The starting design is a helical minibinder of 93 residues that rests its first and third helices against a largely helical patch of its target, a putative LuxR-family transcriptional regulator from Cyanophyceae. Every structure and binding outcome here is computed, not measured.

Target sequence: MAQPGPAFPGPSPAFSPGVSAAGTPPVATPAEARVLGLVCRGHSNRDIATALVVSVRTVESHISSLLAKTGCRNRTQLLIWALSAE

Starting design: HVSLRAIARKYARKGIRKVRREGLTEAQARELGKELYKELLADYKRRLAAEKDPLDRADDEKLLREIKELRGIFIRFFANLLIRVIRRMKAAQ

Predicted starting complex, target first:
Amino acid sequence: MAQPGPAFPGPSPAFSPGVSAAGTPPVATPAEARVLGLVCRGHSNRDIATALVVSVRTVESHISSLLAKTGCRNRTQLLIWALSAE
Amino acid sequence: HVSLRAIARKYARKGIRKVRREGLTEAQARELGKELYKELLADYKRRLAAEKDPLDRADDEKLLREIKELRGIFIRFFANLLIRVIRRMKAAQ
Repeated sequence: MAQPGPAFPGPSPAFSPGVSAAGTPPVATPAEARVLGLVCRGHSNRDIATALVVSVRTVESHISSLLAKTGCRNRTQLLIWALSAE
Repeated sequence: HVSLRAIARKYARKGIRKVRREGLTEAQARELGKELYKELLADYKRRLAAEKDPLDRADDEKLLREIKELRGIFIRFFANLLIRVIRRMKAAQ
């Protein structure tokens, strides 16, 4: 499946190669990948914090990093981006 | 407890069924994308109206604002998905 061009974040070889049929966007760190997976399932920040045994502020920090890396405006756009890759 | 992923997939599948049953053109798929967005938005508004848990309601209100902000992105998501289905159907002929 062809990658969307203009909405895709800038180049990052470690970030880019992880795009798969399962809709996982290219995420560089393991902590961010865990958070992204739960965001894509529609979990709230409180649910994610509970599941990963971290503070809500930590979850917010991971989401902010994901938004910066992907160029998404918010977590909802991040979800749509992941669904498009499936 | 119905996630945005589940709702988005629900309306994507509804759209695919309509494309296959009615043999829509790509132009019709783009218009259907607008209708699927409207249905998704209405579904989420019903969920918000029914939510009793204050923490879940706050999250749903934030998500509703984001869904509205991303209208064009949602419509293009549905339209592109349906167009891919249409093209695959034509290639199989």

From the binder's first helix, Leu4 and Arg5 lie against target Leu79 and Leu83, while Arg5 and Arg9 pair with target Glu86. Its third helix lays mostly hydrophobic side chains across target Thr76, Gln77 and Ile80.

Binder Arg88, in the third helix, has no lasting contact with the target. Does changing arginine 88 to isoleucine leave binding better or worse than at the start?

Prediction: Far worse. No reliable bound arrangement emerges. The contacts do not explain this, though β-branched isoleucine may unsettle the helix.

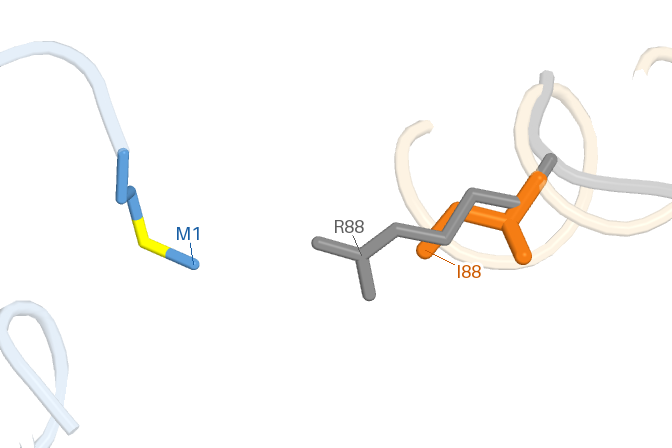
Arginine 88 (gray) to isoleucine (orange), with the variant laid onto the earlier pose and target Met1 in blue. These views use one predicted model apiece and draw its polar contacts as dashes; the description keeps to bonds found in a majority of the models.

Binder Arg5 touches target Leu83 and forms a salt bridge with Glu86. Is binding lower or higher after changing arginine 5 to alanine?

Prediction: Much higher, and this design becomes the running best. Ala5 settles against target Leu79, binder Ser3 meets target Gly42, and binder Arg9 hydrogen-bonds to the backbone of target Cys40, although binder Leu55 slips from target Arg46. A small side chain probably lets the first helix sit closer.

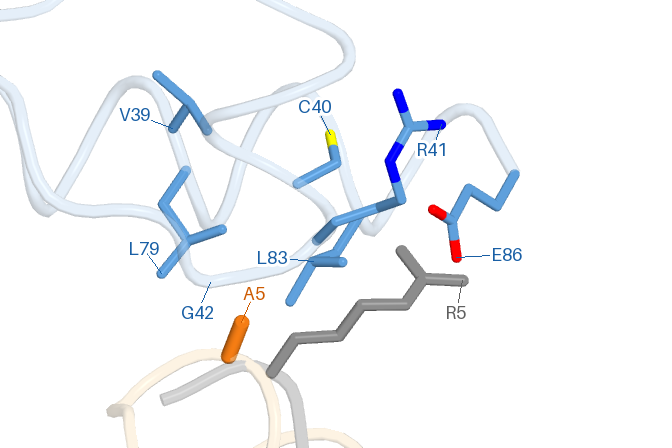
Arginine 5 to alanine, with target Cys40, Gly42, Leu79, Leu83 and Glu86.

Next door, binder Leu4 leans on target Leu79. What's the verdict on leucine 4 to valine?

Prediction: Unfavorable, with weaker binding than the running best. Valine still meets Leu79, but its shorter branches probably fill the space less well. Leu4 stays.

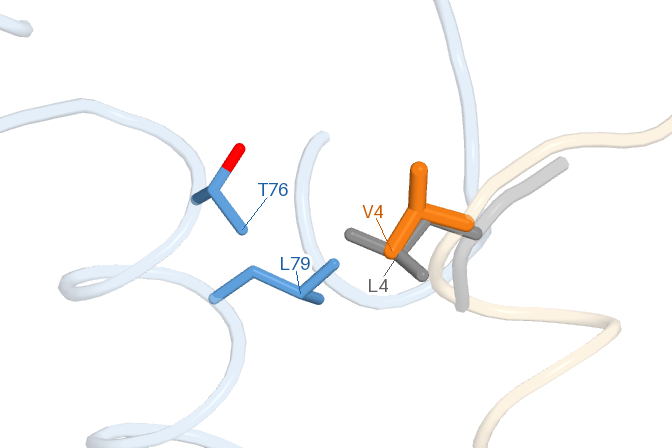
Leucine 4 to valine, with target Thr76 and Leu79.

Binder Ala5 also rests on target Leu79. Does alanine 5 to proline reduce the binder's hold?

Prediction: No, the hold is about the same, and alanine stays. Proline touches target Cys40 and Gly42 as well as Leu79. It is compact, and is probably tolerated because a helix's first turn can spare the backbone NH that proline lacks.

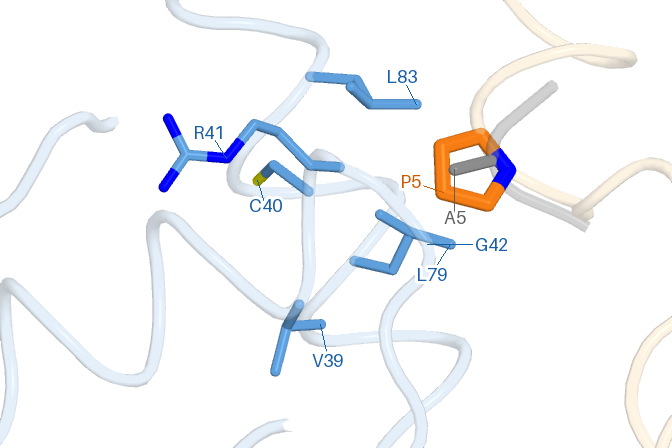
Alanine 5 to proline, with target Cys40, Gly42 and Leu79.

In the third helix, binder Leu81 makes no persistent target contact. Would you expect leucine 81 to lysine to improve or spoil binding?

Prediction: It improves binding, and Lys81 joins the running best. Lysine lies against target Ser84 and hydrogen-bonds to the backbone of Leu83, Ser84 and Glu86, while binder Arg84 also reaches the Glu86 backbone. A positive charge likely suits the free carbonyls where this target helix ends.

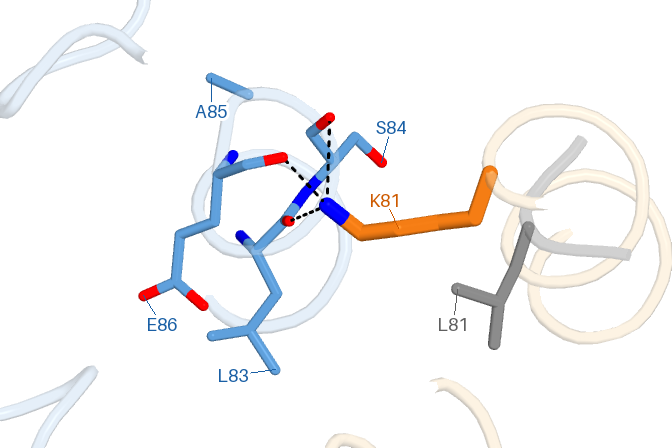
Leucine 81 to lysine, with target Leu83, Ser84, Ala85 and Glu86.

Binder Phe74, in the same helix as Lys81, covers target Thr76 and Ile80. Does phenylalanine 74 to leucine leave binding better or worse than the running best?

Prediction: Far worse, with no dependable placement on the target. Losing the ring may loosen the packing, but there are no reliable contacts to show whether size is the cause.

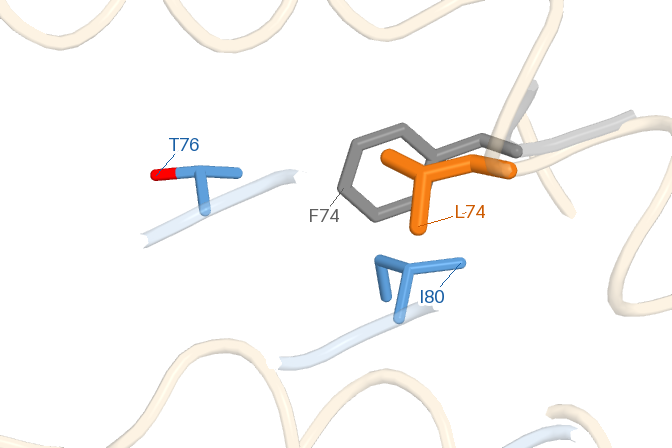
Phenylalanine 74 to leucine, laid onto the earlier pose, with target Thr76 and Ile80.

Binder Arg9 links the first helix to the target's Cys40 backbone and Glu86 side chain. Is binding lower or higher after changing arginine 9 to leucine?

Prediction: Much lower. Leucine touches target Leu83 instead and the binder shifts, losing Lys81's packing against target Ser84 and Arg84's bond to target Glu86. Arginine's polar links, which leucine cannot make, appear to hold the binder in register.

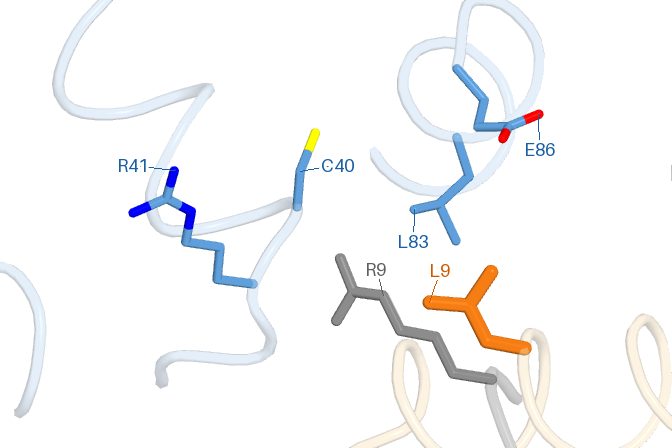
Arginine 9 to leucine, with target Cys40, Arg41, Leu83 and Glu86.

Return to binder Ala5, seated on target Leu79. What's the verdict on alanine 5 to glycine?

Prediction: Unfavorable, as binding weakens. Glycine only grazes target Cys40, Leu79 and Leu83, and binder Ser3 leaves target Gly42. The site seems to want a small side chain that still offers some packing, and glycine may also loosen the helix.

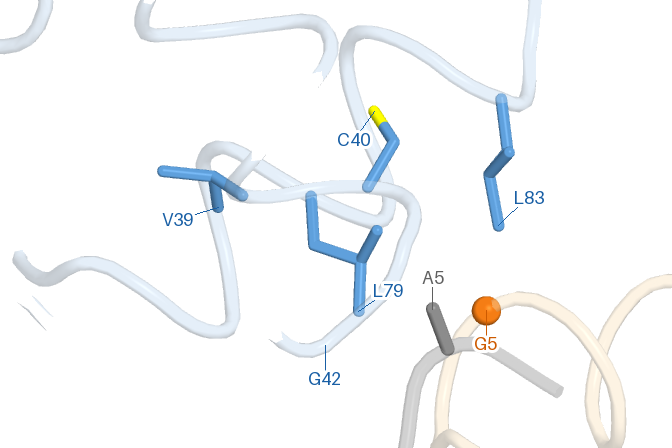
Alanine 5 to glycine, with target Cys40, Gly42, Leu79 and Leu83.

Binder Leu70, in the third helix, nestles against target Thr76 and Gln77. Does leucine 70 to histidine reduce the hold?

Prediction: Yes, greatly. Histidine trades that packing for a hydrogen bond to target Asn74. Binder Glu66 loses its packing on Asn74, and binder Arg84 its bond to target Glu86. The polar ring is probably a poor substitute for leucine's nonpolar fit.

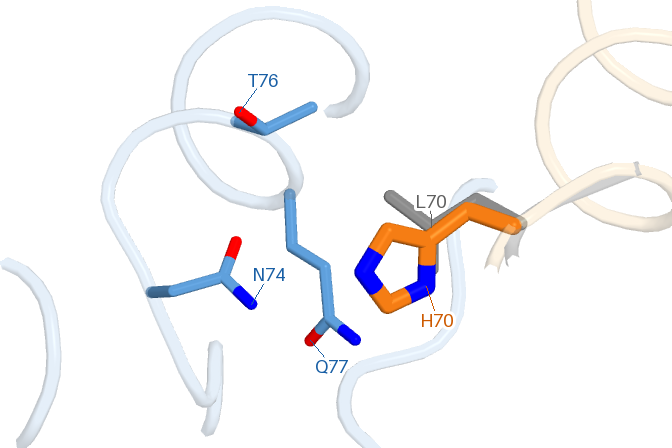
Leucine 70 to histidine, with the old binder laid onto the new pose beside target Asn74, Thr76 and Gln77.

Binder Lys81 bonds to the backbone of target Leu83, Ser84 and Glu86. Would you expect lysine 81 to aspartate to improve or spoil binding?

Prediction: It spoils binding badly. Aspartate keeps no stable contact, and binder Arg84 again lets go of target Glu86. Short and negative, aspartate cannot donate hydrogen bonds to those carbonyls and may be repelled by Glu86.

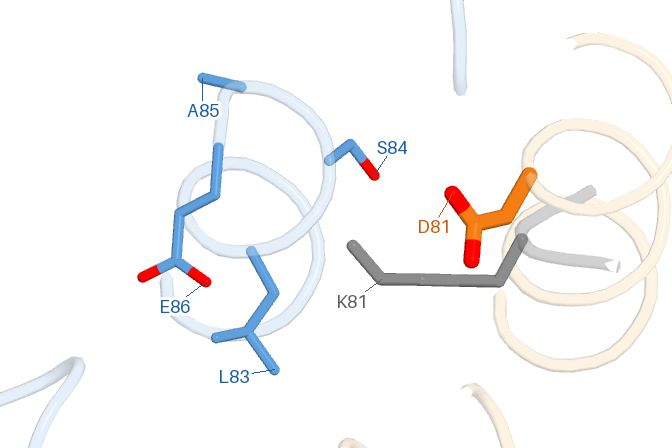
Lysine 81 to aspartate, with target Leu83, Ser84, Ala85 and Glu86.

Earlier in the third helix, binder Leu63 sits against target Thr76. Does leucine 63 to glutamate leave binding better or worse than the running best?

Prediction: Better, so Glu63 is carried forward with Ala5 and Lys81. Glutamate only brushes target Arg75 and Thr76. Elsewhere, binder Asp56 gains a salt bridge with target Arg46, and binder His1 bonds to the target's Gly42 backbone and touches Ser44, while binder Ser3 and Lys81 lose their packing on target Gly42 and Ser84. A negative charge may suit this arginine-bearing edge of the target and encourage the binder to resettle.

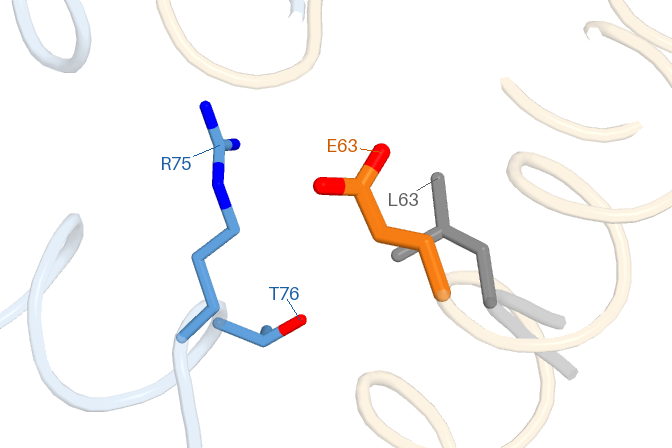
Leucine 63 to glutamate, with target Arg75 and Thr76.

Binder Phe74 still covers target Thr76 and Ile80. Is binding lower or higher after changing phenylalanine 74 to valine?

Prediction: Neither; it is essentially the same, and Phe74 stays. Valine scarcely reaches target Ile80, while binder Lys81 gains a bond to the target's Ser84 backbone. The ring thus seems dispensable here. The contacts do not explain why leucine fares so differently, though that design lacks Glu63.

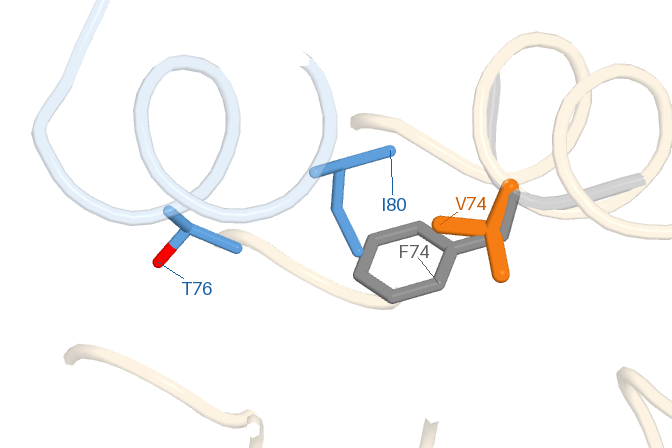
Phenylalanine 74 to valine, with target Thr76 and Ile80.

Near the start of the third helix, binder Leu55 just skims target Arg46. What's the verdict on leucine 55 to aspartate?

Prediction: Indifferent, with no real change, so Leu55 stays. Despite its complementary charge, aspartate also only skims Arg46, while binder Lys81 picks up the bond to target Ser84. Position 55 may be too peripheral to matter.

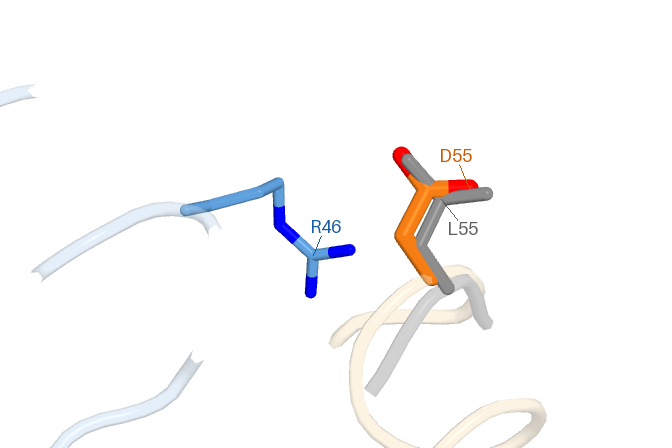
Leucine 55 to aspartate, with target Arg46.

Stay with binder Leu55 and its glancing contact with target Arg46. Does leucine 55 to methionine reduce the hold?

Prediction: No, the hold is essentially unaffected, and the running best stands. Flexible methionine does lie against Arg46, but packing at this rim apparently adds little.

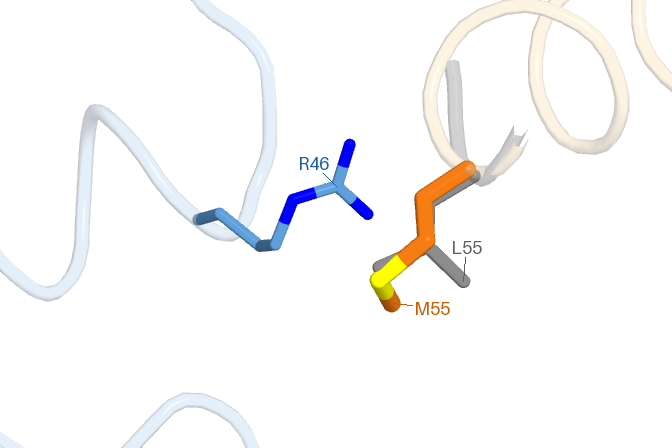
Leucine 55 to methionine, with target Arg46.

Binder Phe77, in the third helix, spans target Ile80, Leu83 and Ser84. Would you expect phenylalanine 77 to glutamine to improve or spoil binding?

Prediction: It spoils binding. Glutamine keeps only the Ile80 contact, and although binder Leu70 now reaches Ile80 too, that does not compensate. This mostly nonpolar patch probably prefers a broad ring to a polar amide.

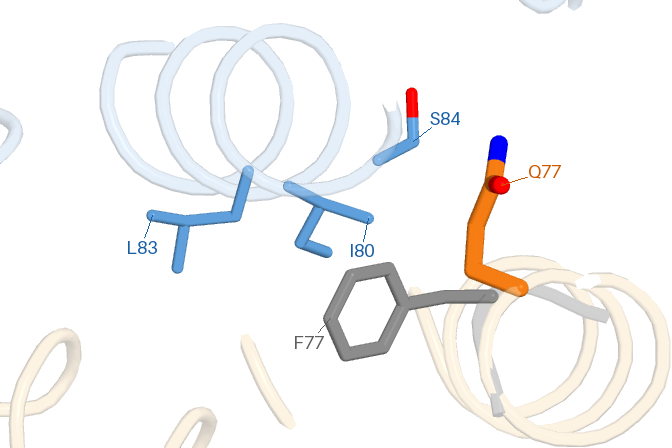
Phenylalanine 77 to glutamine, with target Ile80, Leu83 and Ser84.

One turn earlier, binder Ile73 presses on target Gln77 and Ile80. Does isoleucine 73 to alanine leave binding better or worse than the running best?

Prediction: Neither; binding looks about equal, and Ile73 stays. Alanine makes only faint contact with target Ala14, Phe15 and Ile80, and binder Lys81 gains the backbone bond to target Ser84. Neighboring side chains may supply enough packing without isoleucine's bulk.

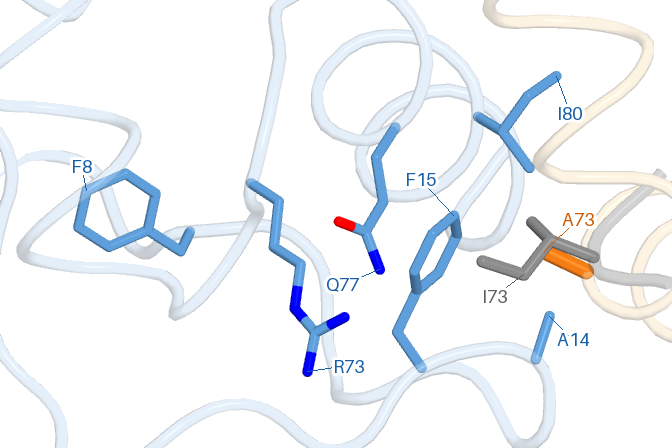
Isoleucine 73 to alanine, with target Ala14, Phe15, Gln77 and Ile80.

The best design overall carries three replacements: arginine 5 to alanine, leucine 63 to glutamate and leucine 81 to lysine. Its interface is confidently modelled, and its predicted binding is far better than the starting design's.

Final design: HVSLAAIARKYARKGIRKVRREGLTEAQARELGKELYKELLADYKRRLAAEKDPLDRADDEKELREIKELRGIFIRFFANKLIRVIRRMKAAQ

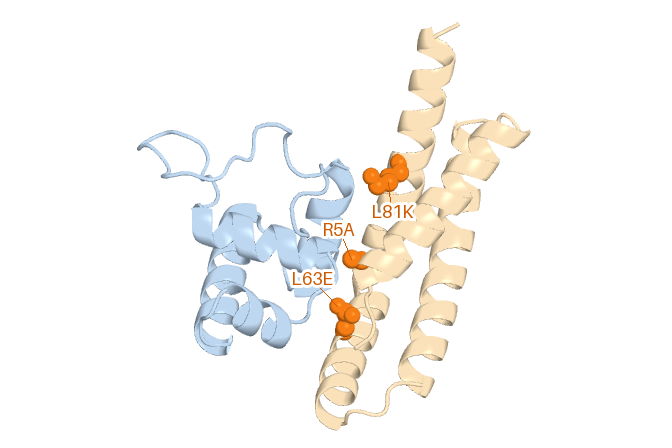
The final complex, with the target pale blue, the binder pale orange and the side chains that differ from the start as orange spheres.

What, then, does this target want from a binder? The predictions favor a nonpolar center: binder Leu4 and a compact alanine or proline at position 5 against target Leu79, binder Leu70 against target Thr76 and Gln77, and binder Phe77 across target Ile80 and Leu83. Around it they favor matched polar groups, with binder Arg9 reaching target Cys40 and Glu86, binder Lys81 meeting the carbonyls at the target helix's end, and binder Glu63 near target Arg75.

Binder positions 55 and 73 tolerate the replacements tried, whereas position 74 gives mixed results and is safest as phenylalanine. The predictions disfavor arginine or glycine at 5, the shorter valine at 4, leucine at 9, histidine at 70, glutamine at 77 and a negative charge at 81. They also disfavor isoleucine at 88, a reminder that a position can matter without steadily touching the target.